# Building an interface around a phenylalanine of MarR

Let's begin with a phenylalanine. It sat on a helix of our target, the multiple antibiotic resistance protein MarR from Bacillota, offering a broad hydrophobic ring among charged and polar neighbours. Facing it was a minibinder of 92 residues.

The target sequence: MDDNKVSVQIKKTALVFDKISNQLLAPYGLSGSQFKILMVLYHAPMGSVRQIDIETKFAMTNPTVTGLVQKLEKSDLVTRIPHPQDKRSKILLLTDHAVEMKEELLALADALEFQMTKNLTEEECGQLSRLLQKISR

The starting binder: SDDDDDDLGGVSSENASLAFEAGKKILEEAKAKGISIAKVFKQLMAVGKKYKLKRSQVGVLFDAHLEMKENDLEFSDVLPSESAFRAALRAA

The predicted pose of the binder on its target:
Amino acid sequence: MDDNKVSVQIKKTALVFDKISNQLLAPYGLSGSQFKILMVLYHAPMGSVRQIDIETKFAMTNPTVTGLVQKLEKSDLVTRIPHPQDKRSKILLLTDHAVEMKEELLALADALEFQMTKNLTEEECGQLSRLLQKISR
Amino acid sequence: SDDDDDDLGGVSSENASLAFEAGKKILEEAKAKGISIAKVFKQLMAVGKKYKLKRSQVGVLFDAHLEMKENDLEFSDVLPSESAFRAALRAA
């Protein structure tokens, strides 16, 4: 395998991300995909995120997102209500428990970023982010 | 030369000793009381700020915490001495 190729290095780095993510999230009973949904909800106005917005953002199917949301409901972190103008749409809401956990779960997101970037300077992180954006376009 | 490595990556010898003791206390208490990873992370970042550790050097302690949790180990199994900690700071 050609370890010098950028594409191979990106894939290996994504595997490192998955390993660290699993280490940090497992004690909370959360998968990486569940955590992504929570991060979207924490960073959006309450009531502004529909299930279809998650499907579009992460290129996931409706059954996949439904399953993830059901697990988040079972964990008392998310609820769903019908959209007032389109009852086929579901609005995702944070529960009171999820709101209480916000600071802790955001700190967990910071810990994940720290583990990924702790050997880089702030300048190097900025350069890397720009280069990755060019690649992923 | 070998002597240049003793600056511990910009950390004074006194601060290395204090960081080791603070990190040990945090990680041992976290194991004994089940303190969350998020709270341990915040506490170790505060240790790093107080004792002038680089982010990679704070990582030595956070990596130790994660290894202790993953493998159900004691602090002394991962960082058996201050000397081991100082070596890790130089490498970080």

Every structure and binding effect I describe was computed, and would need confirming by experiment.

That ring was the target's Phe114. The binder surrounded it with Phe41 and Met45 from helix 2, and Arg55, Val58 and Phe62 from helix 3. Each round made mutations in the best binder so far, which I'll call the working design, and was judged against it.

## Around the target's Phe114

Round 1 put asparagine in place of Arg55 and phenylalanine in place of Val58. The predicted verdict was an impaired binder. Asn55 still lay against the target's Phe114 and Lys118 but lost the hydrogen bond to Thr117, probably for lack of reach. Phe58 kept valine's contact with Phe114, while the binder's Met45 lost its own, perhaps crowded out by the new ring.

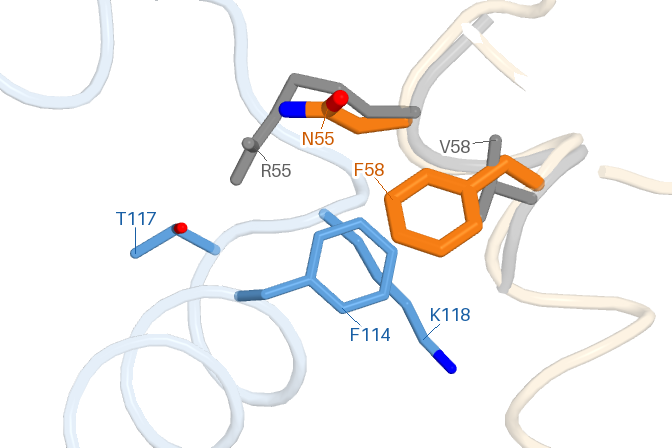
Asparagine in place of Arg55 and phenylalanine in place of Val58, with old side chains gray, new ones orange, and the target's Phe114, Thr117 and Lys118 blue. Here and below, any dashes link polar atoms that lie close in one sampled model; the text follows the consensus of the predictions, so the two can differ.

Round 2 tried isoleucine in place of Arg55 and threonine in place of Ser56. Against the target, this variant was predicted to perform far worse than the working design, and it had no reliable binding position. Ser56 had shared a backbone-to-backbone hydrogen bond with the target's Lys118. Both newcomers branch close to the backbone, which may have strained this part of helix 3, and isoleucine could not replace arginine's hydrogen bond.

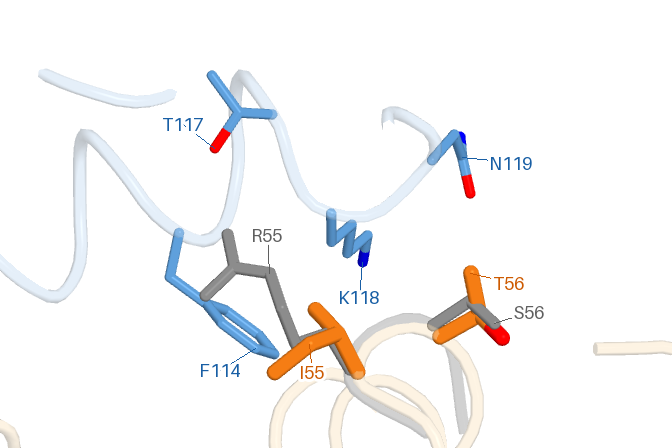
Isoleucine in place of Arg55 and threonine in place of Ser56, near the target's Phe114, Thr117, Lys118 and Asn119.

Round 3 brought tyrosine in place of Phe41 and leucine in place of Arg55. My read of the prediction: probably a large loss in affinity. The complex could not be modelled with confidence. Phe41 had rested on the target's Asp110, Ala111 and Phe114, where a hydroxyl might be costly to bury, and leucine offered no polar tip to Thr117. Either could have been responsible.

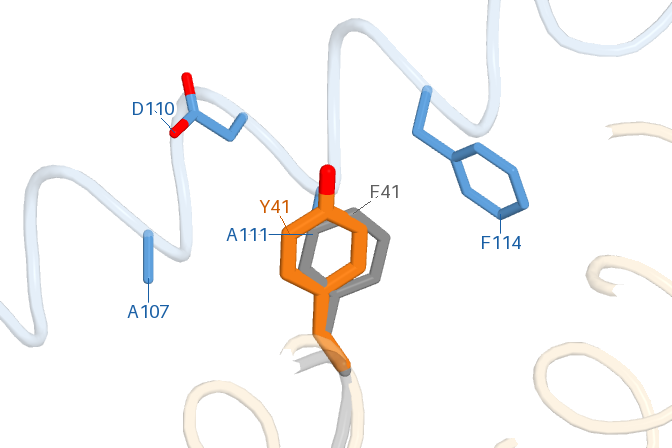
Tyrosine in place of Phe41, with the target's Ala107, Asp110, Ala111 and Phe114.

## Beside the target's Pro27 and Glu104

Round 4 put threonine in place of Ile35 and arginine in place of Lys69. The computed verdict was an improved binder, and it became the working design. Position 35, in a loop, made no lasting contact before or after, and position 69, on helix 3, only grazed the target's Pro27 either way. These contacts did not explain the gain.

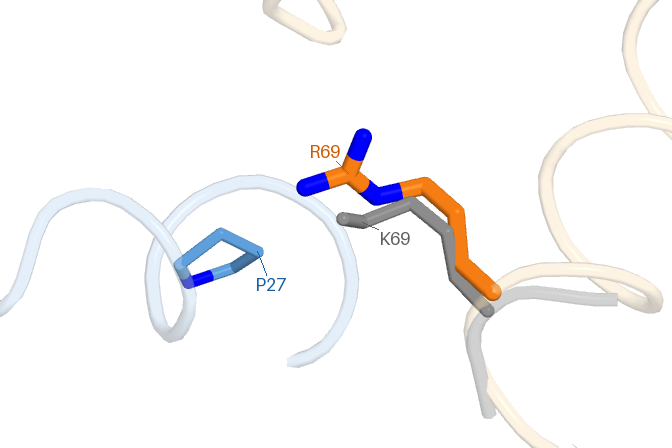
Arginine in place of Lys69, beside the target's Pro27.

Round 5 tested threonine in place of Ala38 and aspartate in place of Phe41. In the prediction, it fared far worse than the working design, with no trustworthy placement. Ala38 had fitted against the target's Glu104, its backbone hydrogen-bonded to Tyr28. Threonine may have crowded that spot, while aspartate traded a hydrophobic ring for a negative charge near the target's Asp110.

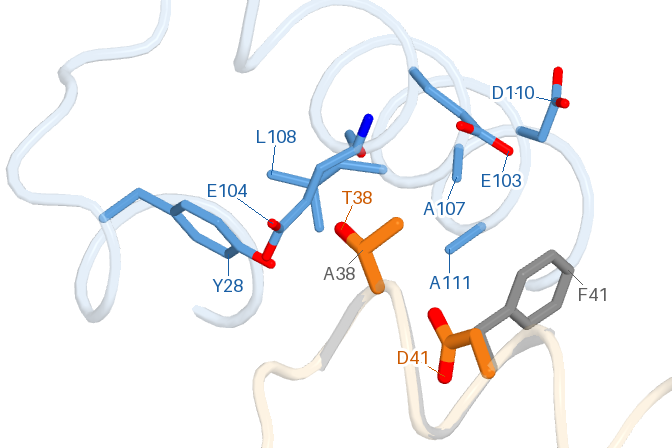
Threonine in place of Ala38 and aspartate in place of Phe41, laid onto the earlier design's pose by the target's Tyr28, Glu104, Asp110 and Ala111.

Round 6 used asparagine in place of Ser36 and tyrosine in place of Ile37. I read the computed result as a probable loss in affinity. Asn36 preserved the loop's hydrogen bond to the target's Glu104. Ile37 had touched the target's Leu24, Pro27 and Leu108; tyrosine gave up Leu108 and hydrogen-bonded to Gln23.

Elsewhere, the binder's Ala38 gained contact with the target's Ala107 and Leu108 but lost its bond to Tyr28. The binder's Leu66 gained a backbone bond to the target's Gln23, yet it and the binder's Phe62 both left the target's Leu24. The new contacts apparently did not repay the old.

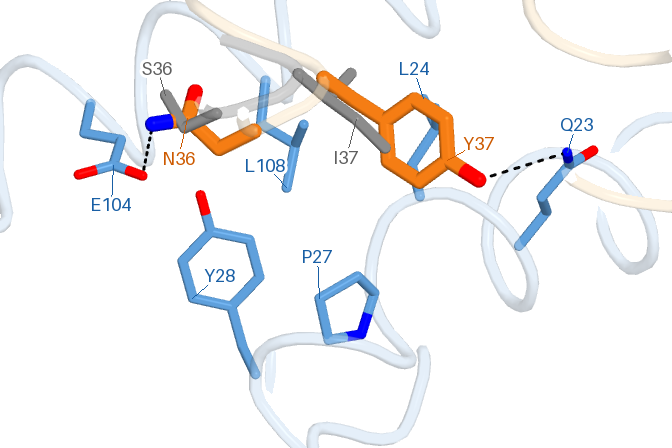
Asparagine in place of Ser36 and tyrosine in place of Ile37, among the target's Gln23, Leu24, Pro27, Glu104 and Leu108.

## Along the target from Glu104 to Lys118

Round 7 put leucine in place of Phe62 and proline in place of Asp63. The verdict, as modelled, was a severely impaired binder whose position was uncertain. Phe62 had spanned the target's Leu24, Ala111, Phe114 and Gln115, while Asp63 had hydrogen-bonded to Gln115 and formed a salt bridge with Lys118. Leucine offered less surface, and proline removed the charge and probably disrupted helix 3.

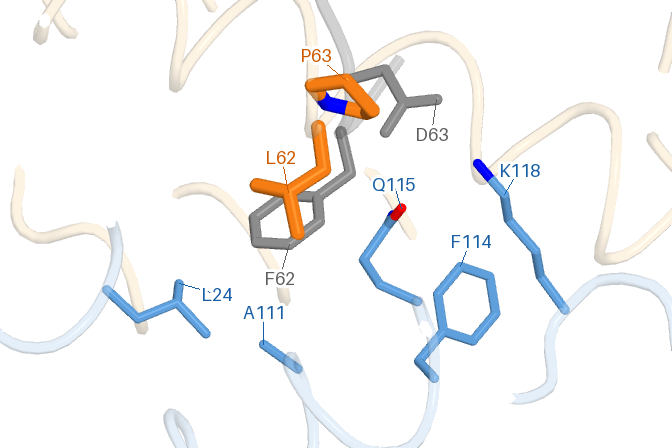
Leucine in place of Phe62 and proline in place of Asp63, facing the target's Leu24, Phe114, Gln115 and Lys118.

Round 8 tried phenylalanine in place of Ser36 and isoleucine in place of Val58. Its predicted performance fell far below the working design's. Ile58 met the target's Phe114 as valine had, whereas Phe36 leaned on the target's Glu104 without serine's hydrogen bond. I suspected the cost lay in covering a carboxylate with a nonpolar ring, though neither mutation was tested alone.

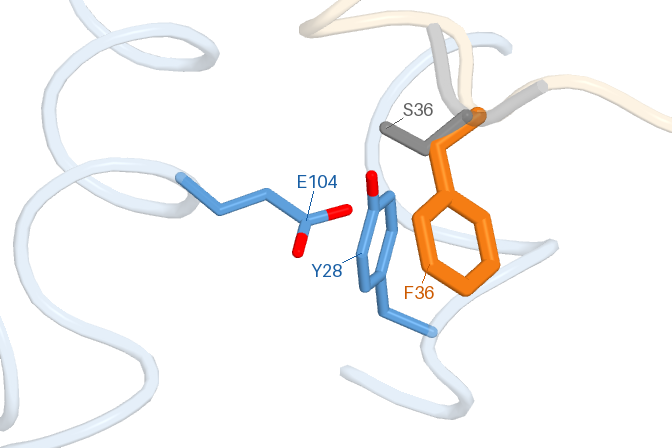
Phenylalanine in place of Ser36, next to the target's Tyr28 and Glu104.

Round 9 brought leucine in place of Ala38 and proline in place of Leu66. My reading was a steep drop in expected affinity, and no convincing complex emerged. Leucine may have been too bulky for alanine's niche by the target's Tyr28 and Glu104. Proline, lacking a backbone amide hydrogen, could have bent helix 3 where Leu66 had covered the target's Gln23 and Leu24.

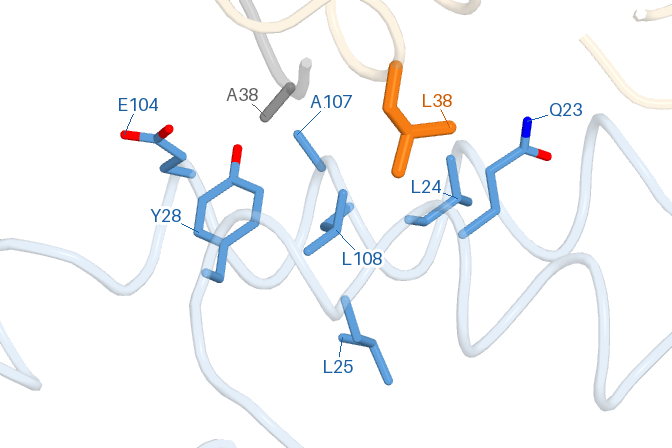
Leucine in place of Ala38, laid onto the earlier design's pose near the target's Tyr28, Glu104, Ala107 and Leu108.

Round 10 put glutamine in place of Ser56 and tyrosine in place of Arg69. The predicted verdict was a much poorer binder, with no dependable fit. Ser56 had held the target's Lys118 through the backbone, which glutamine could also do in principle, and Arg69 had merely brushed the target's Pro27. The old contacts offered no clear explanation.

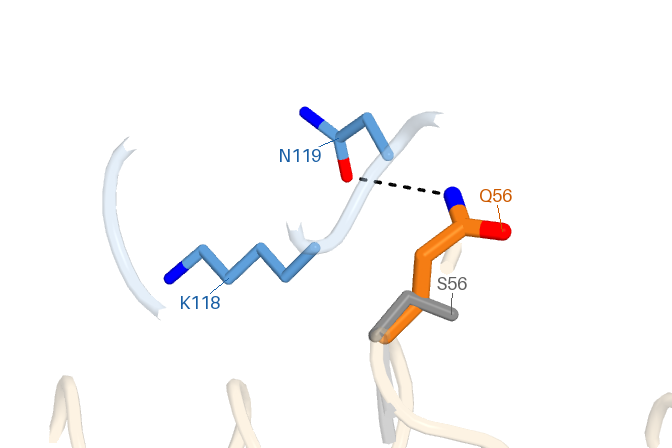
Glutamine in place of Ser56, alongside the target's Lys118 and Asn119.

Round 11 tested tyrosine in place of Ser36 and isoleucine in place of Asp63. Against MarR, it was computed to do far worse than the working design, and its placement was unresolved. Tyrosine was probably too long to reproduce serine's hydrogen bond to the target's Glu104. Isoleucine could make neither of aspartate's polar links to the target's Gln115 and Lys118.

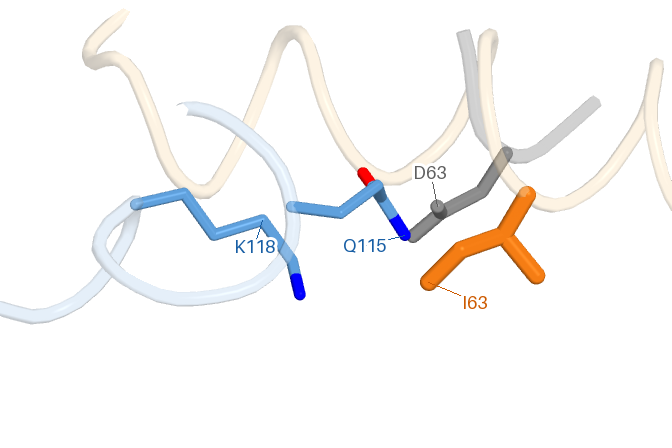
Isoleucine in place of Asp63, opposite the target's Gln115 and Lys118.

## The target's Lys118 loop and the helices beside it

Round 12 used lysine in place of Arg55 and lysine in place of Asn71. My read of the model: probably a large gain in affinity. This became the working design. Like arginine, Lys55 lay along the target's Phe114 and Lys118, but where arginine had bonded to Thr117, lysine bonded to the backbone of both Thr117 and Leu120. Its compact charged tip plausibly suited those carbonyl oxygens. Position 71 had no stable contact either way, although an indirect contribution remained possible.

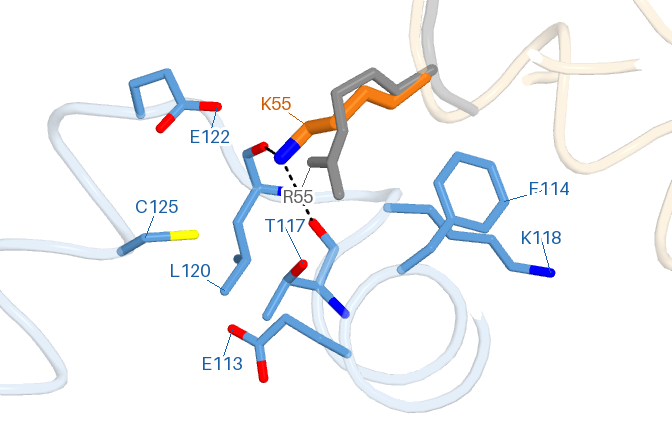
Lysine in place of Arg55, with the target's Phe114, Thr117, Lys118 and Leu120.

Round 13 put leucine in place of Ile37 and glutamate in place of Ser56. The computed verdict was a greatly weakened binder. Leu37 kept the target's Leu24 but lost Pro27 and Leu108, suggesting that shape mattered even at equal size. Glu56 only skimmed the target's Lys118 and Asn119, and serine's backbone hydrogen bond was gone.

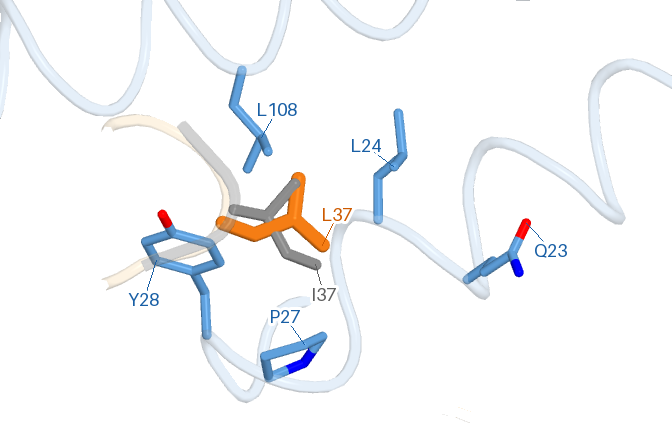
Leucine in place of Ile37, near the target's Leu24, Pro27 and Leu108.

Round 14 tried glutamate in place of both Ala38 and Phe41. The variant was predicted to trail the working design by a wide margin, and could not be placed reliably. Alanine had sat against the target's Glu104, and phenylalanine against its Asp110, Ala111 and Phe114. Adding acids there probably brought repulsion as well as a loss of hydrophobic packing.

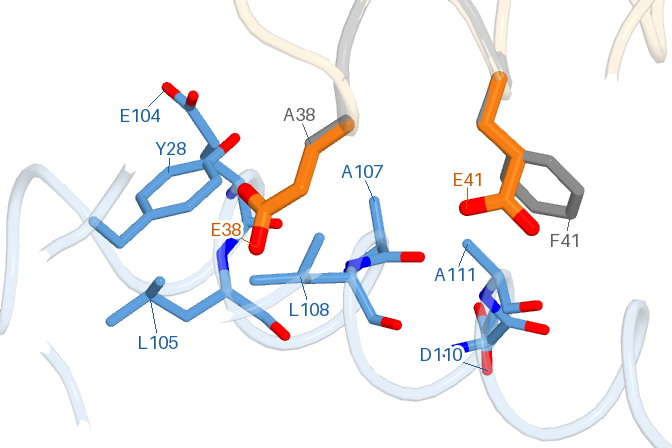
Glutamate in place of Ala38 and Phe41, laid onto the earlier design's pose by the target's Tyr28, Glu104, Asp110 and Ala111.

Round 15 brought serine in place of Lys55 and phenylalanine in place of Arg69. I took the prediction to mean a large loss in affinity. Ser55 still touched the target's Lys118 but lost Phe114 and the bonds to Thr117 and Leu120, presumably being too short. Phe69 settled onto the target's Pro27, and contact with the target's Leu108 passed from the binder's Ile37 to Ala38, apparently without making up the deficit.

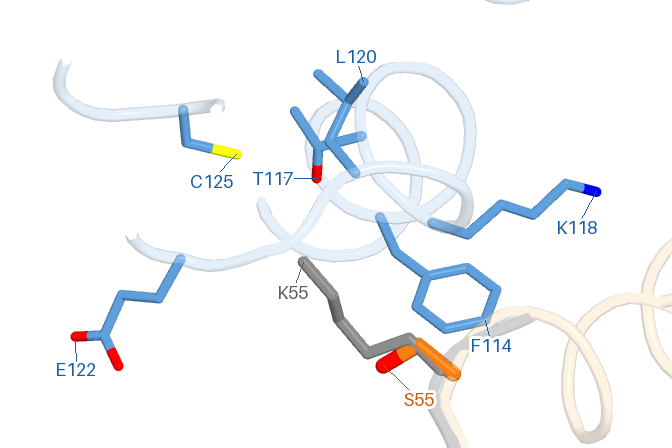
Serine in place of Lys55, beside the target's Phe114, Thr117, Lys118 and Leu120.

## Around the target's Ala107 and Ala111

Round 16 put asparagine in place of Lys42 and proline in place of Glu70. The modelled verdict was a heavily impaired binder. Asn42 scarcely reached the target's Ala107, where lysine had rested, and Pro70 lost glutamate's faint contact with the target's Gln23. The binder's Ala38 also lost its bond to the target's Tyr28. Looser packing on helix 2, or a proline distorting helix 3, could have contributed.

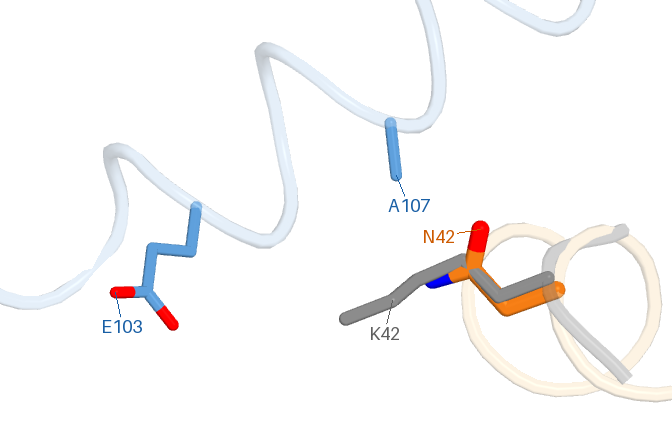
Asparagine in place of Lys42, near the target's Glu103 and Ala107.

Round 17 tested tyrosine in place of Phe62 and glutamate in place of Arg69. Against the target, it was expected to perform far worse than the working design, and no credible bound arrangement appeared. Tyrosine's hydroxyl may have fitted poorly where Phe62 had nestled among the target's Leu24, Ala111, Phe114 and Gln115. Glutamate also reversed a charge near the target's Pro27, so the cause stayed open.

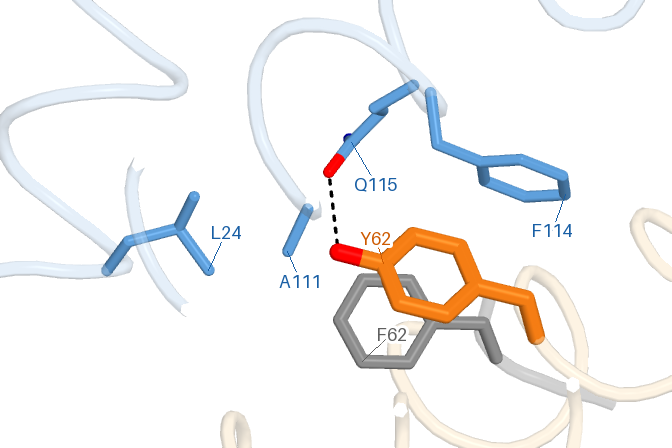
Tyrosine in place of Phe62, among the target's Leu24, Ala111, Phe114 and Gln115.

## The whole interface

The best design came from round 12. It carried threonine in place of Ile35, arginine in place of Lys69, and lysine in place of both Arg55 and Asn71. It was predicted to bind far better than the start, through a confidently modelled interface.

Its sequence: SDDDDDDLGGVSSENASLAFEAGKKILEEAKAKGTSIAKVFKQLMAVGKKYKLKKSQVGVLFDAHLEMREKDLEFSDVLPSESAFRAALRAA

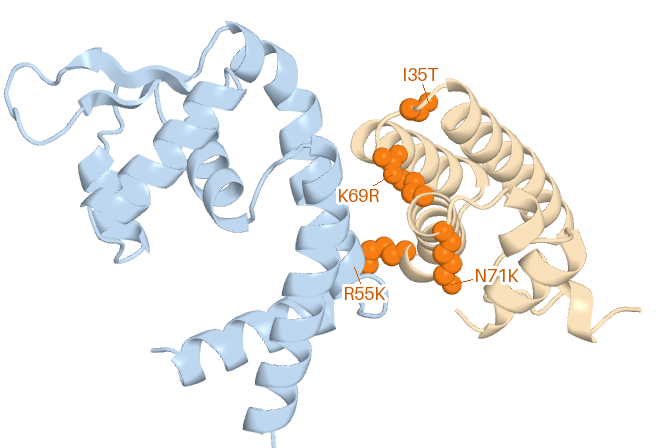
The final complex, with the target pale blue, the binder pale orange, and side chains that differ from the start as orange spheres.

So what did this target want? Mutations came in pairs, so the lessons for single positions are inferences. The predictions favoured a hydrophobic centre on the binder: phenylalanines at 41 and 62, with Met45 and Val58, around the target's Phe114, and Ile37 and Leu66 over the target's Leu24. On helix 2, they favoured a small alanine at 38, with the long Lys42 reaching the target's Ala107.

Around that centre, they favoured polar groups of suitable reach. The binder's Lys55 bonded to the target's backbone at Thr117 and Leu120, Ser36 to its Glu104, Ser56 to its Lys118 backbone, and Asp63 to its Gln115 and Lys118. Binder residues Thr35, Arg69 and Lys71 accompanied the predicted gains without a clear role in contact.

The predictions went against variants with prolines in helix 3, acids facing the target's Glu104 and Asp110, tyrosines replacing the central phenylalanines, aromatic rings at binder position 36, larger side chains at 38 or 56, or anything shorter than lysine at 55.